# Tuning a nanobody against proteasome assembly chaperone 4

The target was proteasome assembly chaperone 4 from Caenogastropoda, possibly a single domain of it: MEGNDETNVESIHPLISVHNFEDNILGNQIYFHVIKLSESFHICVGTAAVMKNMAVAMQTKYNKGSASGNALFGDAGDTVSLNMAQKLAQKTGKQVFVSCSVPYDQNLIPLVEKRISDEIKSHPQHF

The starting binder was a nanobody of 113 residues: EVQLVESGGGVVQPGGSLRLSCVASRILSDDDYMAWYRQTPGNQRDWLATIGPGDKTYYADSVKGRFTVSRDNAKNTVYLQMNSLRPEDTALYYCRDMGYHYWGQGTLVTVSS

Computed backbone of the complex, before any changes:
Amino acid sequence: MEGNDETNVESIHPLISVHNFEDNILGNQIYFHVIKLSESFHICVGTAAVMKNMAVAMQTKYNKGSASGNALFGDAGDTVSLNMAQKLAQKTGKQVFVSCSVPYDQNLIPLVEKRISDEIKSHPQHF
Amino acid sequence: EVQLVESGGGVVQPGGSLRLSCVASRILSDDDYMAWYRQTPGNQRDWLATIGPGDKTYYADSVKGRFTVSRDNAKNTVYLQMNSLRPEDTALYYCRDMGYHYWGQGTLVTVSS
């Protein structure tokens, strides 16, 4: 970054970015919408553009091998977003918000999670 | 790193048949999900078929009844049997390892009238 004064706005790295991708997994068209923040990101994933739930997780400094998470809103019996947020926070070391509306399916969910992990590996700048 | 090599593409007349093969550089098992996709210029890759645990198969409506996915894990190979081919099936066909999210380079199928 060449700009060290406040007037060189065009040299400033954006603090928020948006990344969209999609995939067909087991016949389900899955849409992924990522909002990157400075030290965190939110991913909305599902078959439709809806946000009816959200969970957050982050890896703590005292236990680098695990991530703590909370459901923020949505159906109390829906643990998919929470589990996904914890896995992603552990993988990335970032605070992660997840809104997942993919129907629970023991075959589908692991493949959706793998697809997200692969995107993180190939385009880490968006997370 | 996993490599996938598709083969068996070519030129065929409408109503004809082709069998595509996909050889993986890793040992495949009955627990793996392997899939076939196709792509025409300027379009997204379209899902066609998946074979998963217990050799359970899944098909897109556009190919159900005409295409059959199978595999031979002893040869680390996945197959796509394509029957009753139509000009609309002309595309670049890709094999995909769903568990590792790897793609092959593709094999071209041309159905010419």
């Amino acid at each position: 970054m060449e700009g060290n004064d406040e007037t060189n706005v065009e040299s400033i790295h954006p603090l928020i970015s948006v990344h969209n991708f999609e995939d067909n997994i087991l016949g389900n068209q899955i849409y992924f919408h990522v909002i990157k923040l400075s030290e965190s990101f939110h991913i909305c994933v599902g078959t439709a553009a809806v946000m009816k739930n959200m969970a957050v997780a982050m890896q703590t400094k005292y236990n680098k091998g695990s991530a703590s998470g909370n459901a923020l809103f949505g159906d109390a019996g829906d643990t998919v977003s929470l589990n996904m947020a914890q896995k992603l926070a552990q993988k990335t070391g970032k605070q992660v918000f997840v809104s997942c509306s993919v129907p629970y399916d023991q075959n589908l969910i692991p493949l959706v999670e793998k697809r997200i992990s692969d995107e993180i590996k190939s385009h880490p700048q968006h997370f | 790193e996993v490599q996938l090599v598709e083969s068996g593409g070519g030129v065929v007349q409408p109503g004809g048949s082709l069998r595509l093969s996909c050889v993986a550089s890793r040992i495949l098992s009955d627990d793996d999900y392997m899939a076939w996709y196709r792509q025409t210029p300027g379009n997204q890759r379209d899902w066609l078929a998946t074979i998963g645990p217990g050799d359970k198969t899944y098909y897109a409506d556009s190919v159900k009844g005409r295409f059959t996915v199978s595999r031979d894990n002893a040869k680390n190979t996945v197959y796509l049997q394509m029957n009753s081919l139509r000009p609309e099936d002309t595309a670049l066909y890709y094999c995909r390892d769903m568990g590792y999210h790897y793609w092959g380079q593709g094999t071209l199928v041309t159905v010419s009238s």

Residues are numbered sequentially along each chain, without an antibody numbering scheme. Every structure and outcome here was computed, and no affinity was measured.

The site had two sides: a target strand and loop running from D23 to Q29, and a helical face carrying N107, L111, K114, R115 and D118. On the first side, the binder's W47, T50 and Y58 gathered around target L26, while binder Y37 hydrogen-bonded to the backbone of target N24. In CDR3, M98 rested against target I25 and R96 formed a salt bridge with target D23. On the helical side, binder Y33 touched target L111 and hydrogen-bonded to N107, and binder H101 lay against target R115 and D118.

## CDR3 and the charged patch

The first swap was Y100W, and the predicted hold on the target became looser. Binder Y100 had only grazed target K114 and D118. With tryptophan, the nanobody could not be placed reliably, so there were no new contacts to inspect. The larger ring may have been awkward in this short loop.

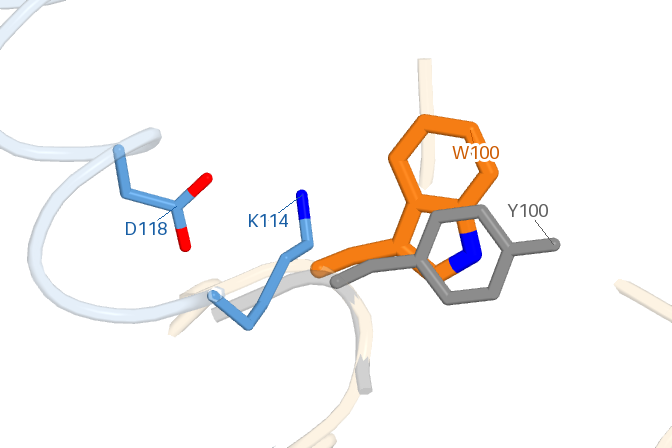
Y100W laid onto the earlier pose near target K114 and D118, with the old side chain gray, the new one orange and target residues blue. Here and below, any dashes link polar atoms that lie close in one sampled model; the text counts only contacts that most of the models share.

Judged against the starting design, R96K weakened predicted binding. Binder R96 had paired with target D23 while sitting close to the like-charged target R115. Lysine kept the positive charge, yet the binding arrangement became uncertain. Arginine reaches farther and offers a flat group with several hydrogen-bond donors, which may have mattered as much as charge.

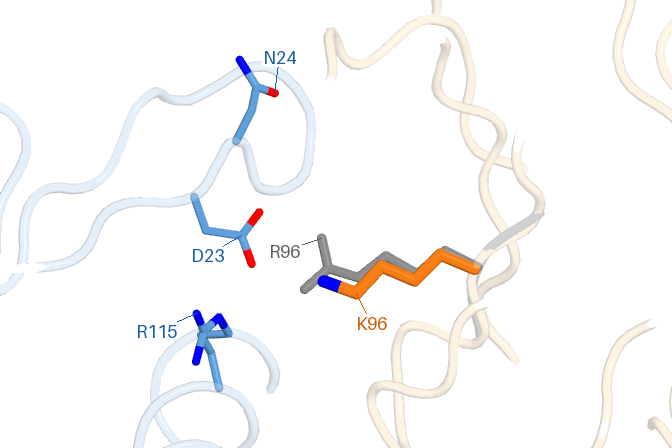
R96K laid onto the earlier pose, beside target D23, N24 and R115.

With Y100L applied, contact with the target was expected to weaken. Leucine replaced the tyrosine's glancing contact with target K114 and D118, and no dependable model of the complex emerged. Since leucine is smaller than tyrosine, excess bulk could not explain both losses at this position.

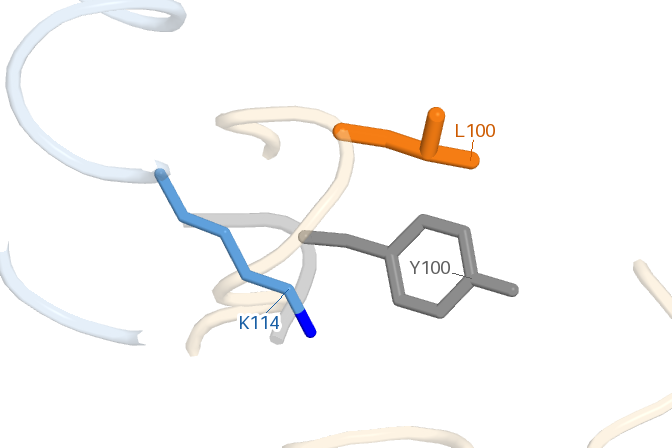
Y100L near target K114.

Next came G99Q, and the modelled grip loosened. Binder G99 had just brushed target K114, and the glutamine variant had no clear placement. Glycine takes up almost no room, so a long side chain may have crowded the loop against the helix.

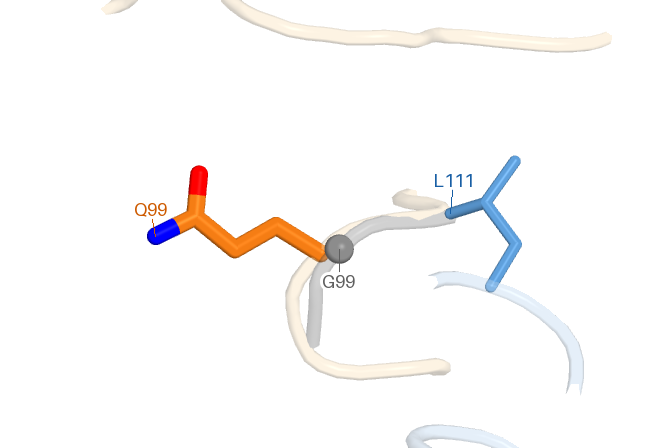
G99Q laid onto the earlier pose, near target L111.

Compared with the starting design, R96Y with Y100N reduced predicted binding. The pair removed both the charge facing target D23 and the ring near target K114, leaving the pose unresolved. Losing the salt bridge was a plausible cause, but the two swaps could not be separated.

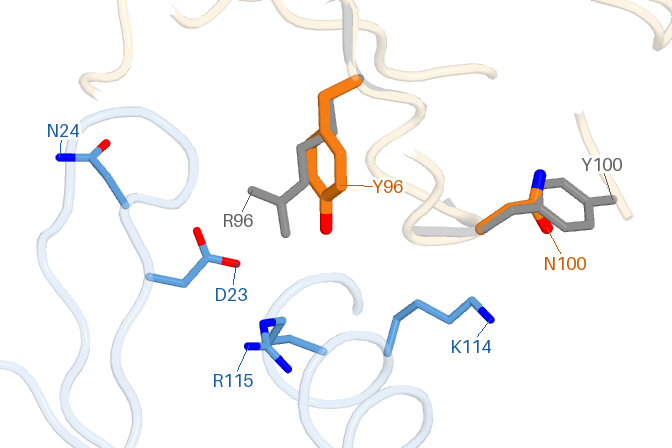
R96Y and Y100N laid onto the earlier pose, with target D23, N24, K114 and R115.

When Y100P and H101N were applied together, contact was predicted to strengthen. Binder P100 still skimmed target K114, and N101 kept the histidine's contact with target D118 while dropping the one with R115. Hydrogen bonds appeared elsewhere, from binder Y58 to target N107 and from the binder's G99 backbone to target K114.

Proline restricts the backbone and may have settled the loop, while asparagine is a compact, polar neighbor for an aspartate. Neither could be credited alone. Both were carried forward in what became the best design so far.

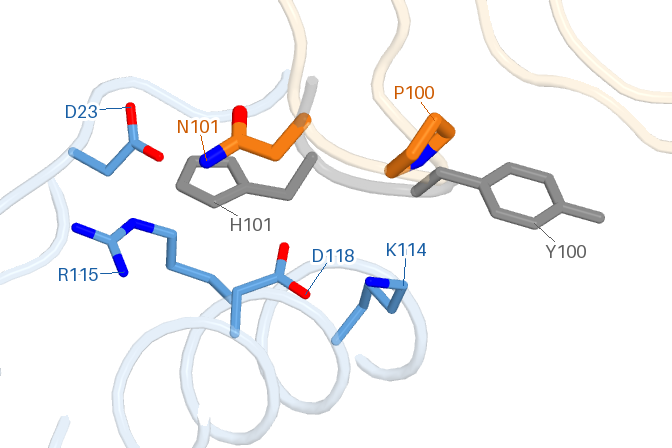
Y100P and H101N with target D23, K114, R115 and D118.

The following step made N101D, and the computed hold was far looser. Binder N101 had rested against target D118, whereas the aspartate variant could not be positioned with confidence. The two side chains are nearly the same shape, so repulsion from the negative D118 was the likeliest explanation.

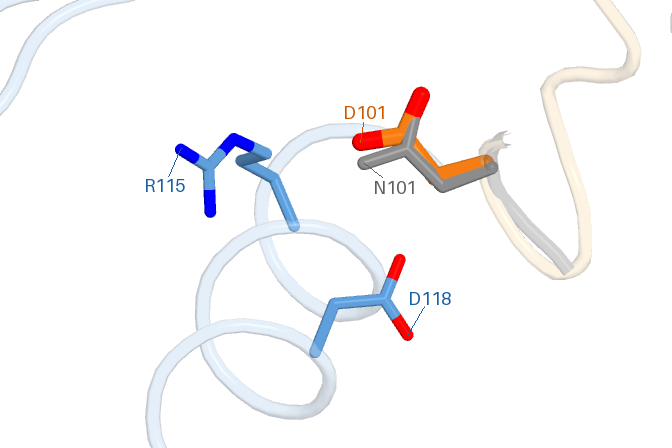
N101D laid onto the earlier pose, beside target R115 and D118.

Against the best design so far, R96N greatly diminished predicted binding. Asparagine is short and neutral, so it could not reproduce the salt bridge to target D23, and the model lost its defined pose. Any relief from removing a positive charge near target R115 apparently did not make up for that.

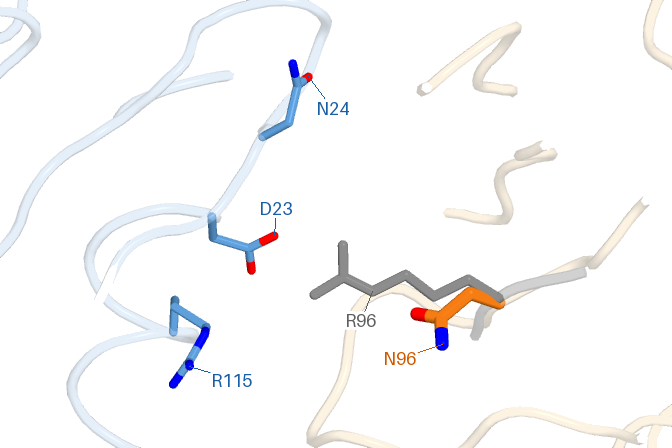
R96N laid onto the earlier pose, near target D23, N24 and R115.

With R96G and G99D in place, contact was expected to weaken sharply. Binder R96 had held target D23, and the G99 backbone had bonded to target K114. No trustworthy arrangement remained to show whether the new aspartate could pair with that lysine. The missing arginine might have sufficed to explain the result, leaving G99D's share unknown.

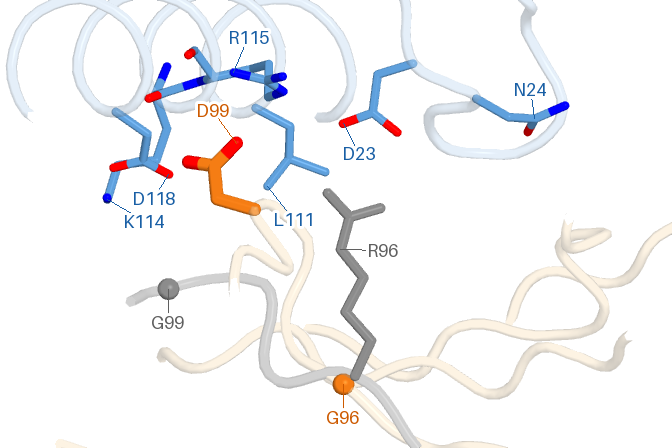
R96G and G99D laid onto the earlier pose, with target D23, N24, L111, K114, R115 and D118.

## Around target L26 and N107

Y58N and M98L came as a pair, and the predicted hold loosened. Binder Y58 had lain against target L26 and N107 and hydrogen-bonded to the latter, while binder M98 now only lightly touched target I25, L111 and K114. The variant's placement was uncertain. Asparagine offers little greasy surface for L26, and leucine is less flexible than methionine, so either swap could have contributed.

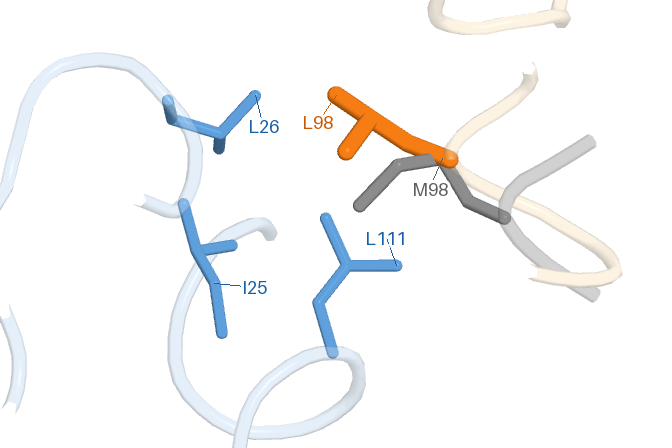
M98L, one of this step's two swaps, near target I25, L26 and L111.

Relative to the best design so far, Y58W with R96N gave much weaker computed binding. The swaps enlarged the ring beside target L26 and N107 and removed the partner of target D23, and no reliable pose was found. R96N had already caused a large loss alone, so this step said little about tryptophan.

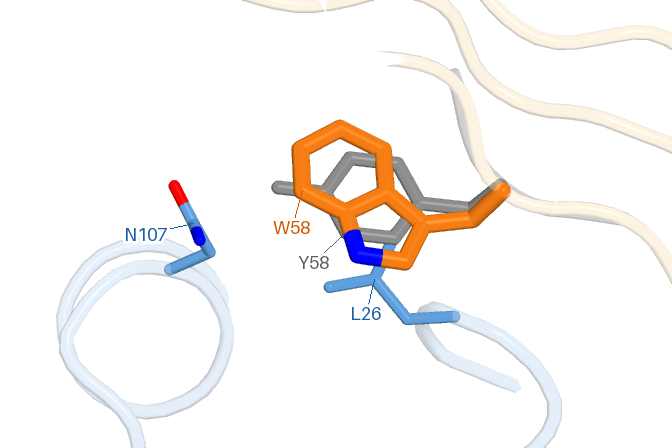
Y58W, one of this step's two swaps, laid onto the earlier pose by target L26 and N107.

When Y58R was applied, contact was predicted to stay about the same. Binder R58 still lay against target L26 and formed a salt bridge with target D105. However, it gave up the tyrosine's contact with N107, and the bond from the binder's G99 backbone to target K114 disappeared. The gains and losses seemed to cancel, and the swap was not kept.

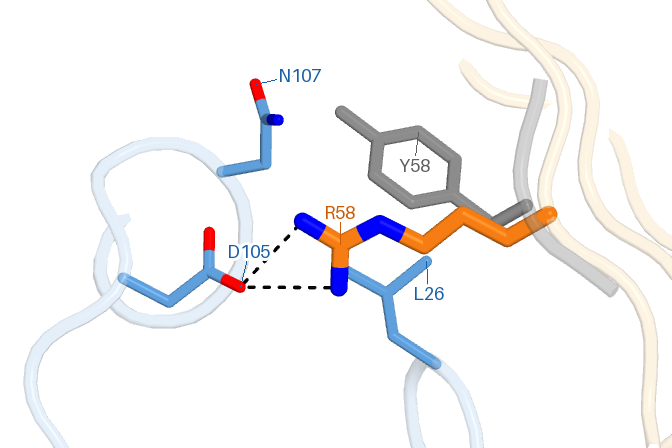
Y58R with target L26, D105 and N107.

## The target's helical face

In CDR1 the swap was Y33D, which made the modelled grip far looser. Binder Y33 had covered target L111 and hydrogen-bonded to target N107. With aspartate, the complex had no well-defined arrangement. A short, charged side chain is a poor substitute for a ring against leucine, and the lost nonpolar contact probably mattered.

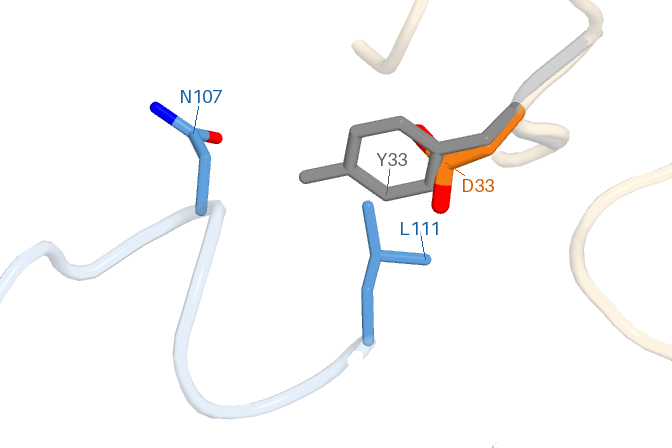
Y33D laid onto the earlier pose, next to target N107 and L111.

Set against the best design so far, G99S improved predicted binding. Where glycine had made a backbone hydrogen bond to target K114, serine now nestled against that residue, and the binder's N101 backbone gained a hydrogen bond to target D118. Serine was apparently small enough to fit where glutamine had fared poorly in the starting loop. S99 was carried forward.

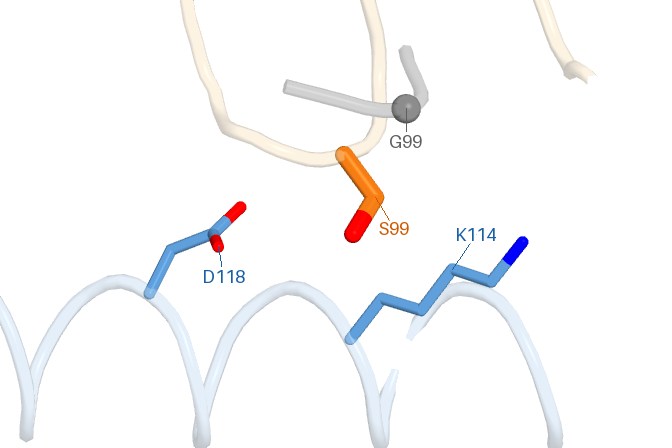
G99S with target K114 and D118.

## CDR2 and CDR3 across the site

With Y58E applied, contact was expected to weaken greatly. The tyrosine had touched target L26 and bonded to N107, but the glutamate variant could not be placed with any certainty. A carboxylate suits a leucine neighbor poorly, and target D105, which arginine had reached from this position, may have repelled it.

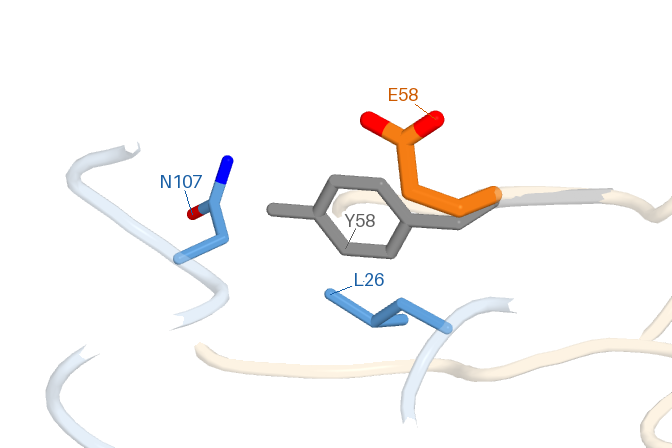
Y58E laid onto the earlier pose, beside target L26 and N107.

Y58H and N101A were made together, and the computed hold became looser. Binder H58 reproduced the tyrosine's contacts with target L26 and N107, hydrogen bond included. Binder A101 only grazed target D118, and the backbone bond to it was gone. That pointed toward position 101, perhaps through a shift in the loop, although neither swap was tested alone.

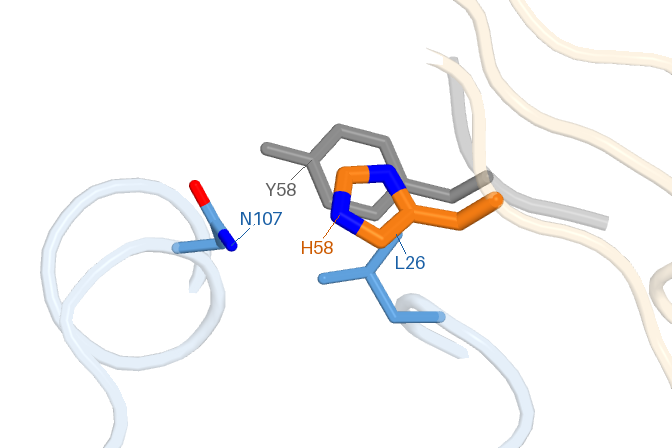
Y58H, one of this step's two swaps, with target L26 and N107.

Judged against the best design so far, Y58I gave much stronger predicted binding. Isoleucine stayed in contact with target L26 and N107 but could not hydrogen-bond through its side chain, so the tyrosine's bond was evidently dispensable. Elsewhere, binder Y33 gained contact with target K114, the binder's R45 backbone bonded to target N24, and binder S99 bonded to target D118.

A compact, branched hydrocarbon suits a leucine partner, and these scattered gains suggested that it let the whole nanobody seat better. I58 was carried forward.

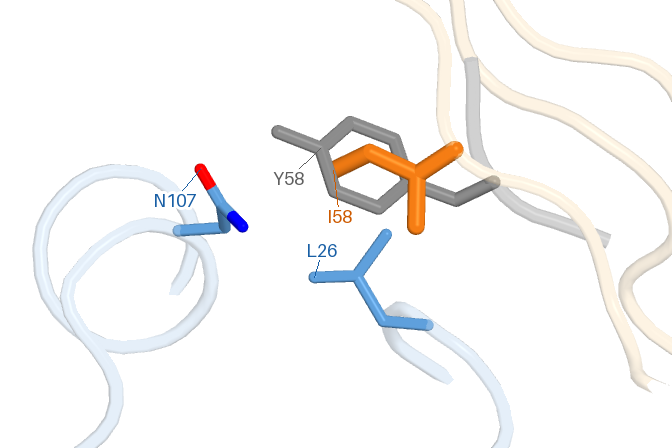
Y58I with target L26 and N107.

When M98L was applied by itself, contact was predicted to weaken. Binder M98 had by now settled against target L111. Leucine made only slight contact there, and the bond between binder S99 and target D118 was lost. Methionine's longer, unbranched chain probably reached L111 more easily, so it stayed.

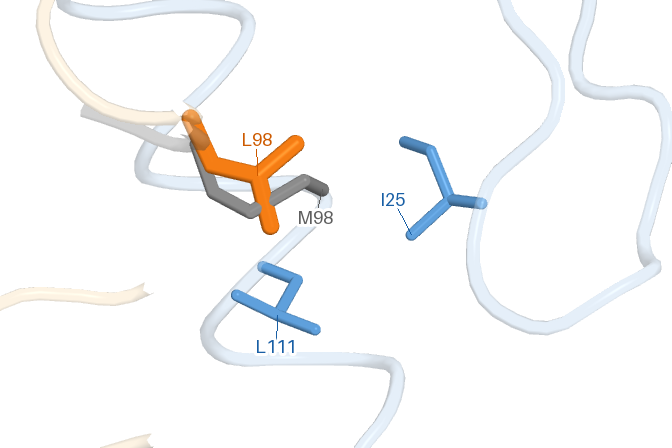
M98L near target I25 and L111.

## What this target wants from a binder

The best design overall carried Y58I, G99S, Y100P and H101N. It had a confidently modelled interface and was predicted to bind far better than the start.

Its sequence was: EVQLVESGGGVVQPGGSLRLSCVASRILSDDDYMAWYRQTPGNQRDWLATIGPGDKTIYADSVKGRFTVSRDNAKNTVYLQMNSLRPEDTALYYCRDMSPNYWGQGTLVTVSS

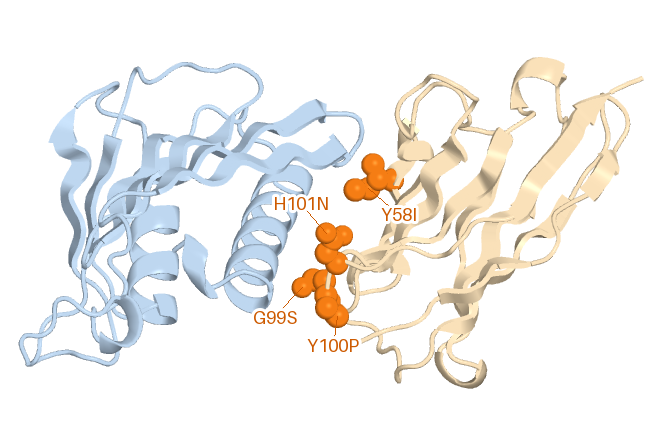
The whole final complex, with the target pale blue, the binder pale orange and the side chains that differ from the start as orange spheres.

The predictions favored nonpolar cover for the target's two exposed leucines. Target L26 was met by binder W47, T50 and I58, with isoleucine the best residue tried at 58. Target L111 was met by the ring of binder Y33 and the flexible chain of M98. Binder Y37 and R45 hydrogen-bonded to target N24, though they, like W47 and T50, were never varied.

At the charged patch, the predictions favored arginine at binder position 96 to pair with target D23, and even lysine fell short. Target K114 and D118 were best served by a small, polar serine at 99 and a neutral asparagine at 101, the latter introduced together with proline at 100.

The clearest things to avoid, by these predictions, were losing R96 and placing an acidic side chain at binder position 33, 58 or 101. Leucine at 98, glutamine at 99, and tryptophan or leucine at 100 were also disfavored.